Side-chain changes in a nanobody against thioredoxin

Target thioredoxin: MSEHIHYVTDSNFEAEVLQAQTPVLVDYWAEWCGPCKMIAPILDDVAKEYAGKLKVAKLNIDENQETPAKFGIRGIPTLMLFKGGNVEATKVGALSKSQLTAFIDSNL

Starting nanobody: QLQLVESGGGLVQAGGSLRLSCTASGSSFLMGWFRQGPGKEREFVAVIDVVDGRKYYVDSVKGRFTISRDNAKNTLYLQMNSLKSEDTAVYYCAAADNPYVYEMYWGKGTRVTVSS

In silico complex, binder last:
Amino acid sequence: MSEHIHYVTDSNFEAEVLQAQTPVLVDYWAEWCGPCKMIAPILDDVAKEYAGKLKVAKLNIDENQETPAKFGIRGIPTLMLFKGGNVEATKVGALSKSQLTAFIDSNL
Amino acid sequence: QLQLVESGGGLVQAGGSLRLSCTASGSSFLMGWFRQGPGKEREFVAVIDVVDGRKYYVDSVKGRFTISRDNAKNTLYLQMNSLKSEDTAVYYCAAADNPYVYEMYWGKGTRVTVSS
Repeated sequence: MSEHIHYVTDSNFEAEVLQAQTPVLVDYWAEWCGPCKMIAPILDDVAKEYAGKLKVAKLNIDENQETPAKFGIRGIPTLMLFKGGNVEATKVGALSKSQLTAFIDSNL
Repeated sequence: QLQLVESGGGLVQAGGSLRLSCTASGSSFLMGWFRQGPGKEREFVAVIDVVDGRKYYVDSVKGRFTISRDNAKNTLYLQMNSLKSEDTAVYYCAAADNPYVYEMYWGKGTRVTVSS
């Protein structure tokens, strides 16, 4: 369990993601998703490295169905970067750490 | 399609060691091992980021298992030391290929049995 990962839900997504004062990277995941589990430790590293510059959040799609539908999530893992309450960029599928940091840096 | 073939499983006494191998038919940026014990769900064991060489492990195997890759042989390894009965499982090689959205490639598995 990472101390830098924010677990969000349908009920707090507005406050924690859309109204956040820093960019937020949201990971849409599920317990049955192998690729989600492969990138989880990579996300932990990124959350630590980008502390203060980027909030990293996770939303479990089995437990929270409203938000994935609202944002058109069709597969997992999906990484969605929010800035000022707007979707800035979306990346679907597992990523290496260098691919993830490149994705983040090019959209901050 | 990426093909993954595991080998190296077997019967071993608690405290013993095994090395699992996984030969891949192609390249992937992220390769790892999962396992499924009797009556349990498949669980993550370890992953190697092939691009930068970083290695990540589930807490229960840290200090006992080592993931590694031989790029020349296109082979992934899992060195398992200080084995415990709870490590008994079918071990699966896995690859998540970032250019292939939503796909996880799996081997057929190799059985490891740790007798107490």

The site ran from thioredoxin's Trp32 along the helix carrying Met38 and Asp45, and took in Gly75, Ile76 and the stretch from Val92 to Gln99. Every structure and binding verdict here came from prediction, with nothing measured. Numbering is sequential along each chain, not by an antibody scheme, and "the parent sequence" means the best design at that point.

Candidate 1. With Asp49Gly/Asp52Thr, predicted association with the target deteriorated sharply. Binder Asp49 had rested against target Ser96 and hydrogen-bonded to the Lys97 backbone, while Asp52 only grazed Lys97. The variant could not be placed reliably. Losing the Asp49 bond was a plausible cause, but neither change was tested alone.

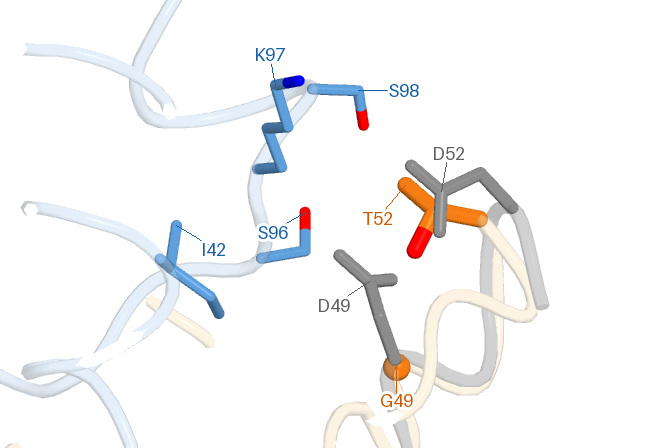
Asp49Gly/Asp52Thr overlaid on the parent pose, with old side chains gray, new ones orange, and target Ile42, Ser96, Lys97 and Ser98 blue. The close-ups each come from a single predicted structure, whose polar contacts are dashed; the description keeps to bonds found in a majority of the models.

Candidate 2. Computed for Tyr56Phe/Ala94Asp: much weaker binding, with no dependable pose. Binder Tyr56 had lain against target Pro41, Ile42 and Asp45, hydrogen-bonding to the last. Phenylalanine lacks that hydroxyl, while aspartate put a charge where the binder's Ala94 had brushed target Met38. Either could have done the damage.

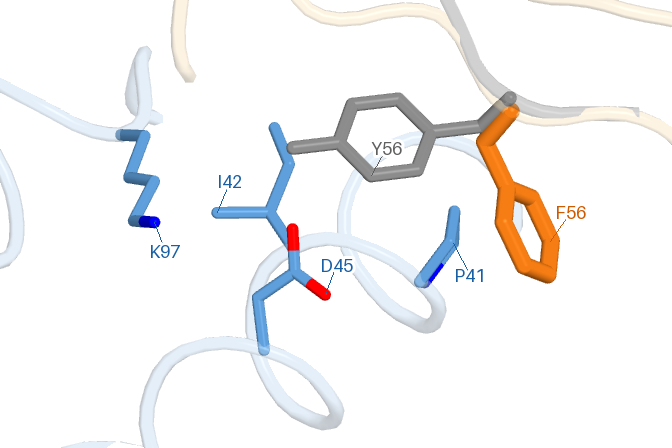
Tyr56Phe overlaid on the parent pose, near target Pro41, Ile42, Asp45 and Lys97.

Candidate 3. In the model, Ala94Arg made the binder far less sticky toward the target. Alanine's light touch on target Met38 gave way to a complex too uncertain to read. A long, charged side chain probably did not fit this spot.

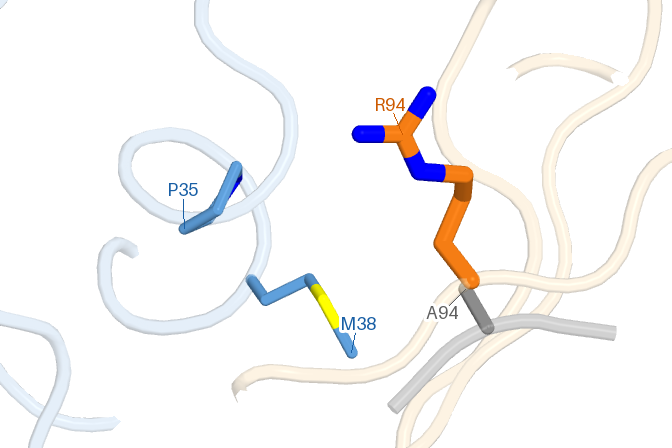
Binder Ala94Arg beside target Pro35 and Met38.

Candidate 4. Tyr102Leu was evaluated and predicted to bind about as strongly as the parent sequence. Tyrosine had contacted target Gly75 and Val92, whereas leucine reached only Gly75, suggesting that the ring's contact with Val92 was worth little. The change was not kept.

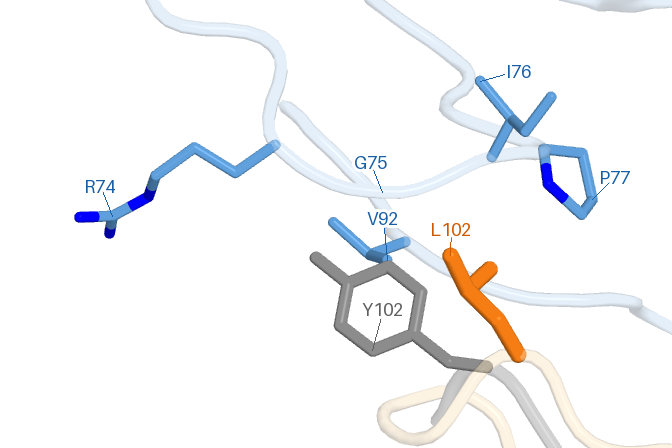
Tyr102Leu with target Arg74 through Pro77 and Val92.

Candidate 5. With Arg54Glu/Tyr102Leu, modelled association deteriorated. Binder Arg54 had sat near the like-charged target Lys97, yet glutamate found no lasting partner, and Leu102 now lay against target Trp32. Since Tyr102Leu alone had been neutral, suspicion fell on the charge reversal or the combination.

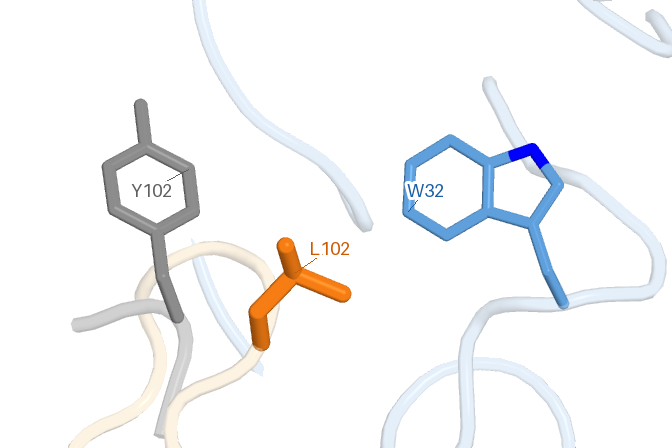
Tyr102Leu near target Trp32, with the old binder overlaid on the new pose.

Candidate 6. Computed for Asn98Phe: essentially unaltered binding. Neither side chain made consistent contact with the target, so the added ring apparently had nothing to bury against. The starting design remained the parent sequence.

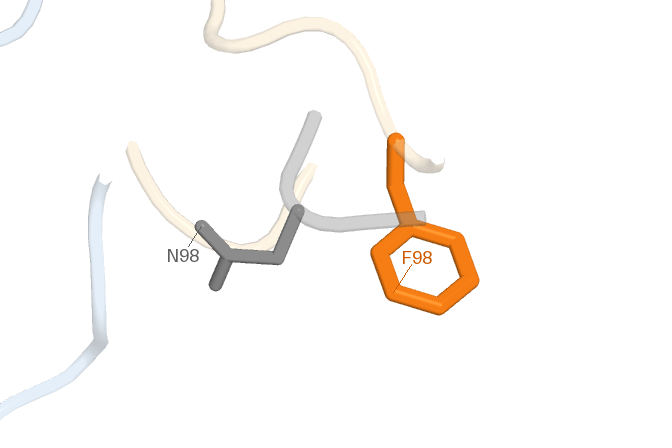
Asn98Phe with the old binder overlaid on the new pose and no target residue close enough to draw.

Candidate 7. In the prediction, Tyr102Asn made the binder stickier toward the target. The ring's contacts with target Gly75 and Val92 were exchanged for a hydrogen bond to the Ile76 backbone. A short amide seemed to suit this loop because it could pair with the main chain, which leucine's side chain could not. This became the parent sequence.

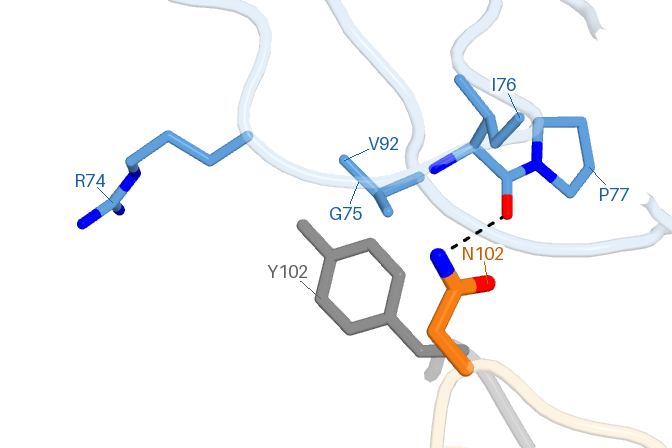
Tyr102Asn with target Arg74 through Pro77 and Val92.

Candidate 8. On evaluation, Asp52Glu was predicted to bind more weakly than the parent sequence. Aspartate had only skimmed target Lys97. The longer glutamate reached target Ser98, but binder Val51 lost its contact with Ser96. With the charge unchanged, the extra length may have nudged this binder loop out of place.

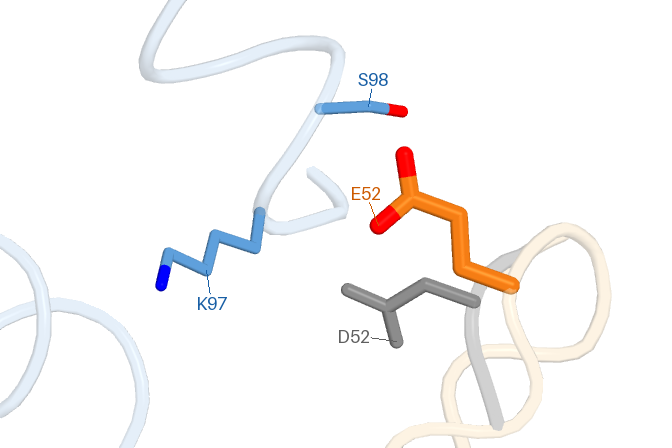
Asp52Glu beside target Lys97 and Ser98.

Candidate 9. With Phe29Val/Pro99Tyr, predicted association improved. Binder Phe29 had covered target Ala94, Leu95 and Ser96, whereas valine merely brushed Ser96 and Gln99. Binder position 99 had no regular target contact in either form. Elsewhere, binder Asn98 gained a backbone-to-backbone hydrogen bond with target Ala94, Val101 met target Gly75, and Asn102 met target Trp32. Less bulk at 29 or release of the proline's constraint may have let that loop settle closer. Both changes were carried forward.

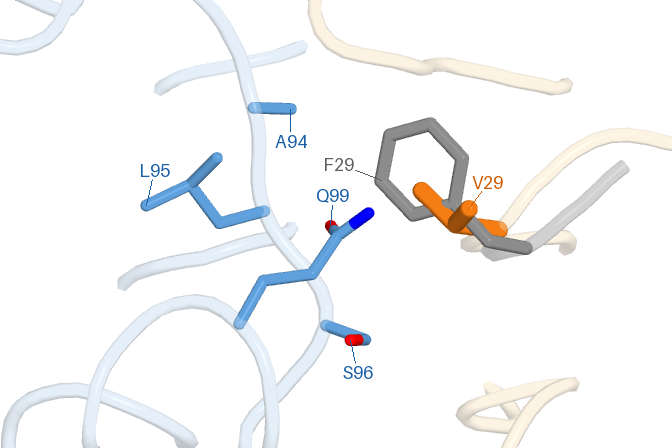
Phe29Val facing target Ala94, Leu95, Ser96 and Gln99.

Candidate 10. Computed for Tyr56Leu: far weaker binding, and no trustworthy placement. Leucine is hydrophobic, but it offered neither the flat ring that had covered target Pro41 and Ile42 nor the hydroxyl that had bonded to Asp45. Hydrophobicity alone appeared insufficient on this helix.

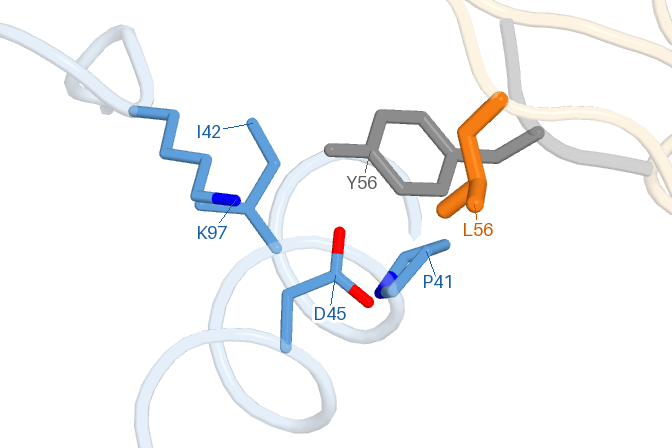
Tyr56Leu near target Pro41, Ile42, Asp45 and Lys97.

Candidate 11. As modelled, Val29Tyr/Met104Phe left the binder less sticky. Tyr29 reached much further than valine, contacting target Ala94, Leu95, Ser96 and Gln99 and hydrogen-bonding to the Ala94 backbone. Phe104 kept methionine's partners, target Gly34, Pro35 and Met38. However, binder Leu30 shifted from target Met38 to Ala94 and Ser96, and the binder's Asn98 bond and Val101 contact disappeared. That fitted the idea of a ring at 29 competing with the loop, although Phe104 could have shared the blame.

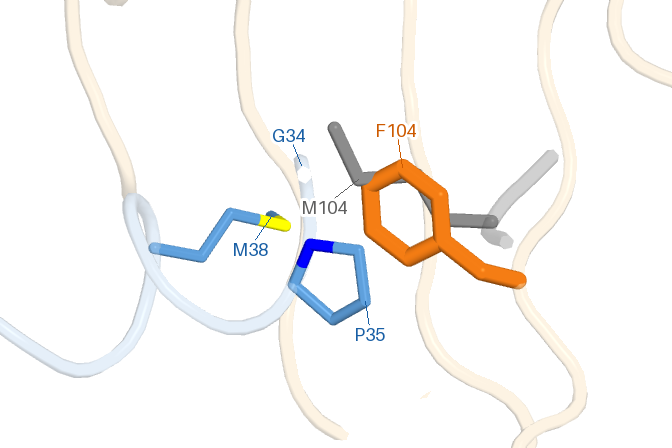
Met104Phe against target Gly34, Pro35 and Met38.

Candidate 12. Tyr56Arg was evaluated and predicted to bind far more weakly than the parent sequence. Arginine could in principle have paired with target Asp45, but no credible complex emerged. Tyrosine's fit over target Pro41 and Ile42, together with its hydrogen bond, apparently could not be replaced by a complementary charge.

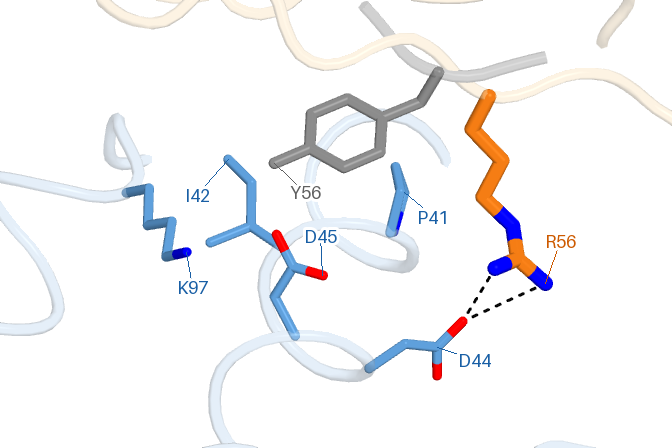
Tyr56Arg near target Pro41, Ile42, Asp44, Asp45 and Lys97.

Candidate 13. With Leu30Trp/Asn102Asp, computed association fell steeply and the pose became uncertain. Binder Leu30 had nestled among target Met38, Ile42 and Leu95, where tryptophan may have been too large. Asn102 had touched target Trp32 and bonded to the Ile76 backbone, and aspartate lacks the amide's hydrogen-bond donor. The two effects could not be separated.

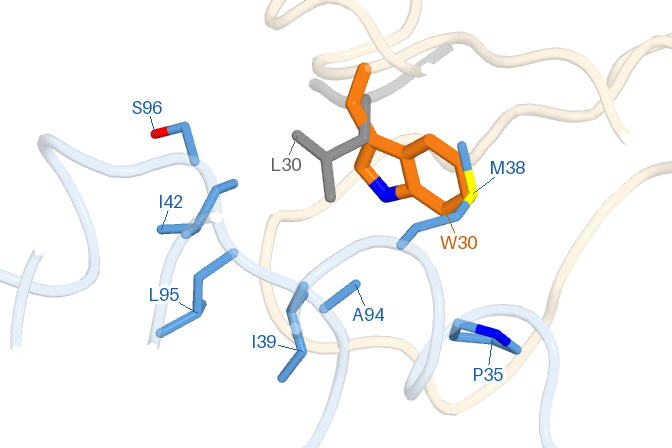
Leu30Trp overlaid on the parent pose, among target residues including Met38, Ile42 and Leu95.

Candidate 14. Computed for Glu103Tyr: much weaker binding. Both residues only grazed target Pro35, but the neighboring binder Asn102 lost its side-chain hydrogen bond to the target's Ile76 backbone. The harm was probably indirect, through the shape of the loop.

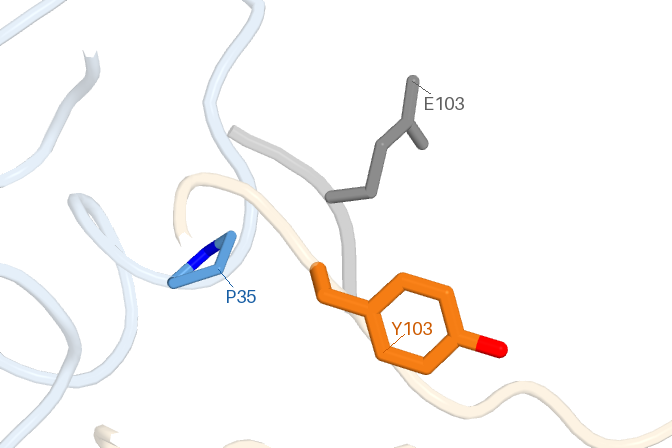
Glu103Tyr beside target Pro35.

Candidate 15. In the model, Asn102Tyr rendered the binder less sticky. Tyrosine recovered its contacts with target Gly75 and Val92, but gave up Trp32 and both the main-chain and side-chain bonding to Ile76. This supported the view that hydrogen bonding mattered more than bulk here.

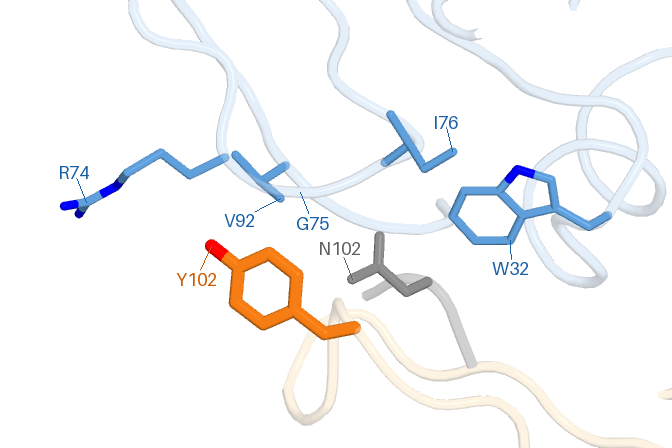
Asn102Tyr with target Trp32, Arg74, Gly75, Ile76 and Val92.

Candidate 16. Once evaluated, Ala96Leu was expected to bind more weakly than the parent sequence. Alanine had lightly touched target Pro35, Met38 and Ala94, and leucine pressed more fully on the first two. Binder Leu30 gained contact with target Ser96, Arg54 a salt bridge to Asp45, and Asn102 a bond to the target's Ala94 backbone. In exchange, binder Asp49 and Val51 came off target Ser96, and Asn98 lost its backbone bond. The added bulk seemed to shift the interface at a net cost.

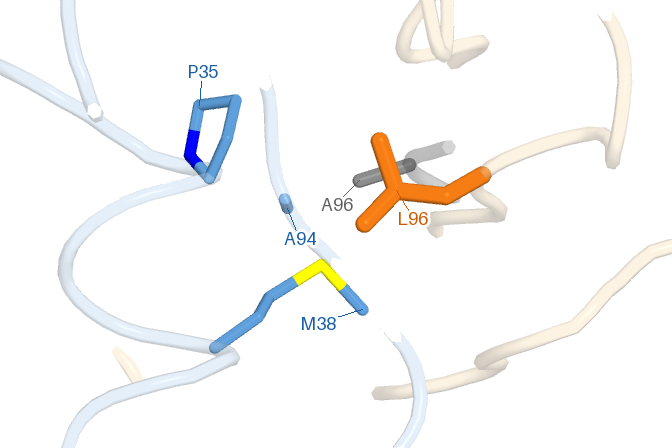
Ala96Leu facing target Pro35, Met38 and Ala94.

Candidate 17. With Tyr100Ile, predicted association improved, and the change was kept. Either side chain made only glancing contact with target Gly93, though binder Val29 now settled against target Leu95. The contacts at position 100 itself did not explain the gain.

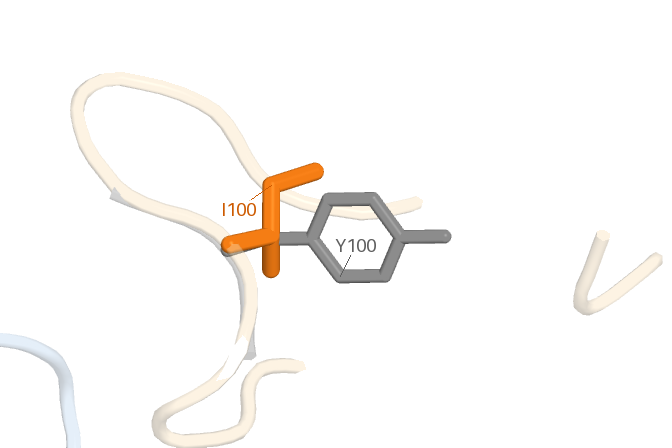
Tyr100Ile, with no target residue near enough to draw.

The best design overall was candidate 17, which carried Phe29Val/Pro99Tyr/Tyr100Ile/Tyr102Asn. It had a confidently modelled interface and was predicted to bind far better than the start.

Final nanobody: QLQLVESGGGLVQAGGSLRLSCTASGSSVLMGWFRQGPGKEREFVAVIDVVDGRKYYVDSVKGRFTISRDNAKNTLYLQMNSLKSEDTAVYYCAAADNYIVNEMYWGKGTRVTVSS

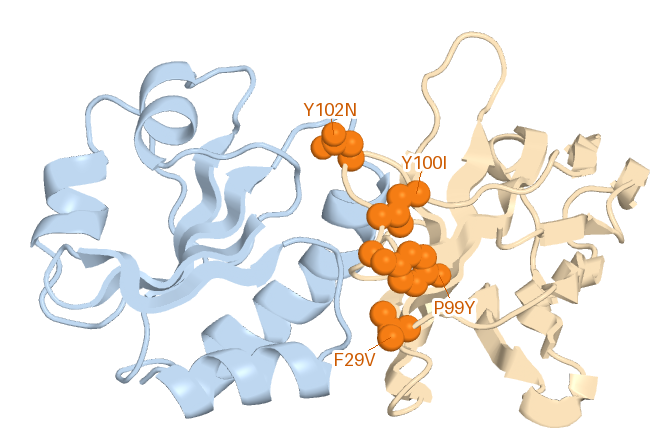
The whole final complex, with thioredoxin pale blue, the nanobody pale orange, and side chains that differ from the start as orange spheres.

On thioredoxin's helix, the predictions favored tyrosine at binder position 56, with its ring over target Pro41 and Ile42 and its hydroxyl at Asp45. Binder Arg54 also paired with Asp45 in the final model, despite lying near target Lys97. The hydrophobic binder residues Leu30, Phe34, Val47 and Met104 surrounded target Met38, while Asp49 and Val51 held target Ser96, and Asp49 bonded to the Lys97 backbone.

Along the target's loops, they favored hydrogen bonds to the main chain: a short amide at binder 102 for target Ile76, and the backbone of binder 98 for target Ala94. The preferred binder also had Val29 together with Tyr99, isoleucine at 100, and the original Asp52 and Glu103. The predictions argued against replacing Tyr56, putting a large charged residue at binder 94 or enlarging binder 96, and less certainly against rings at 29 or 30. Bigger side chains that gained contacts of their own often cost the binder others nearby.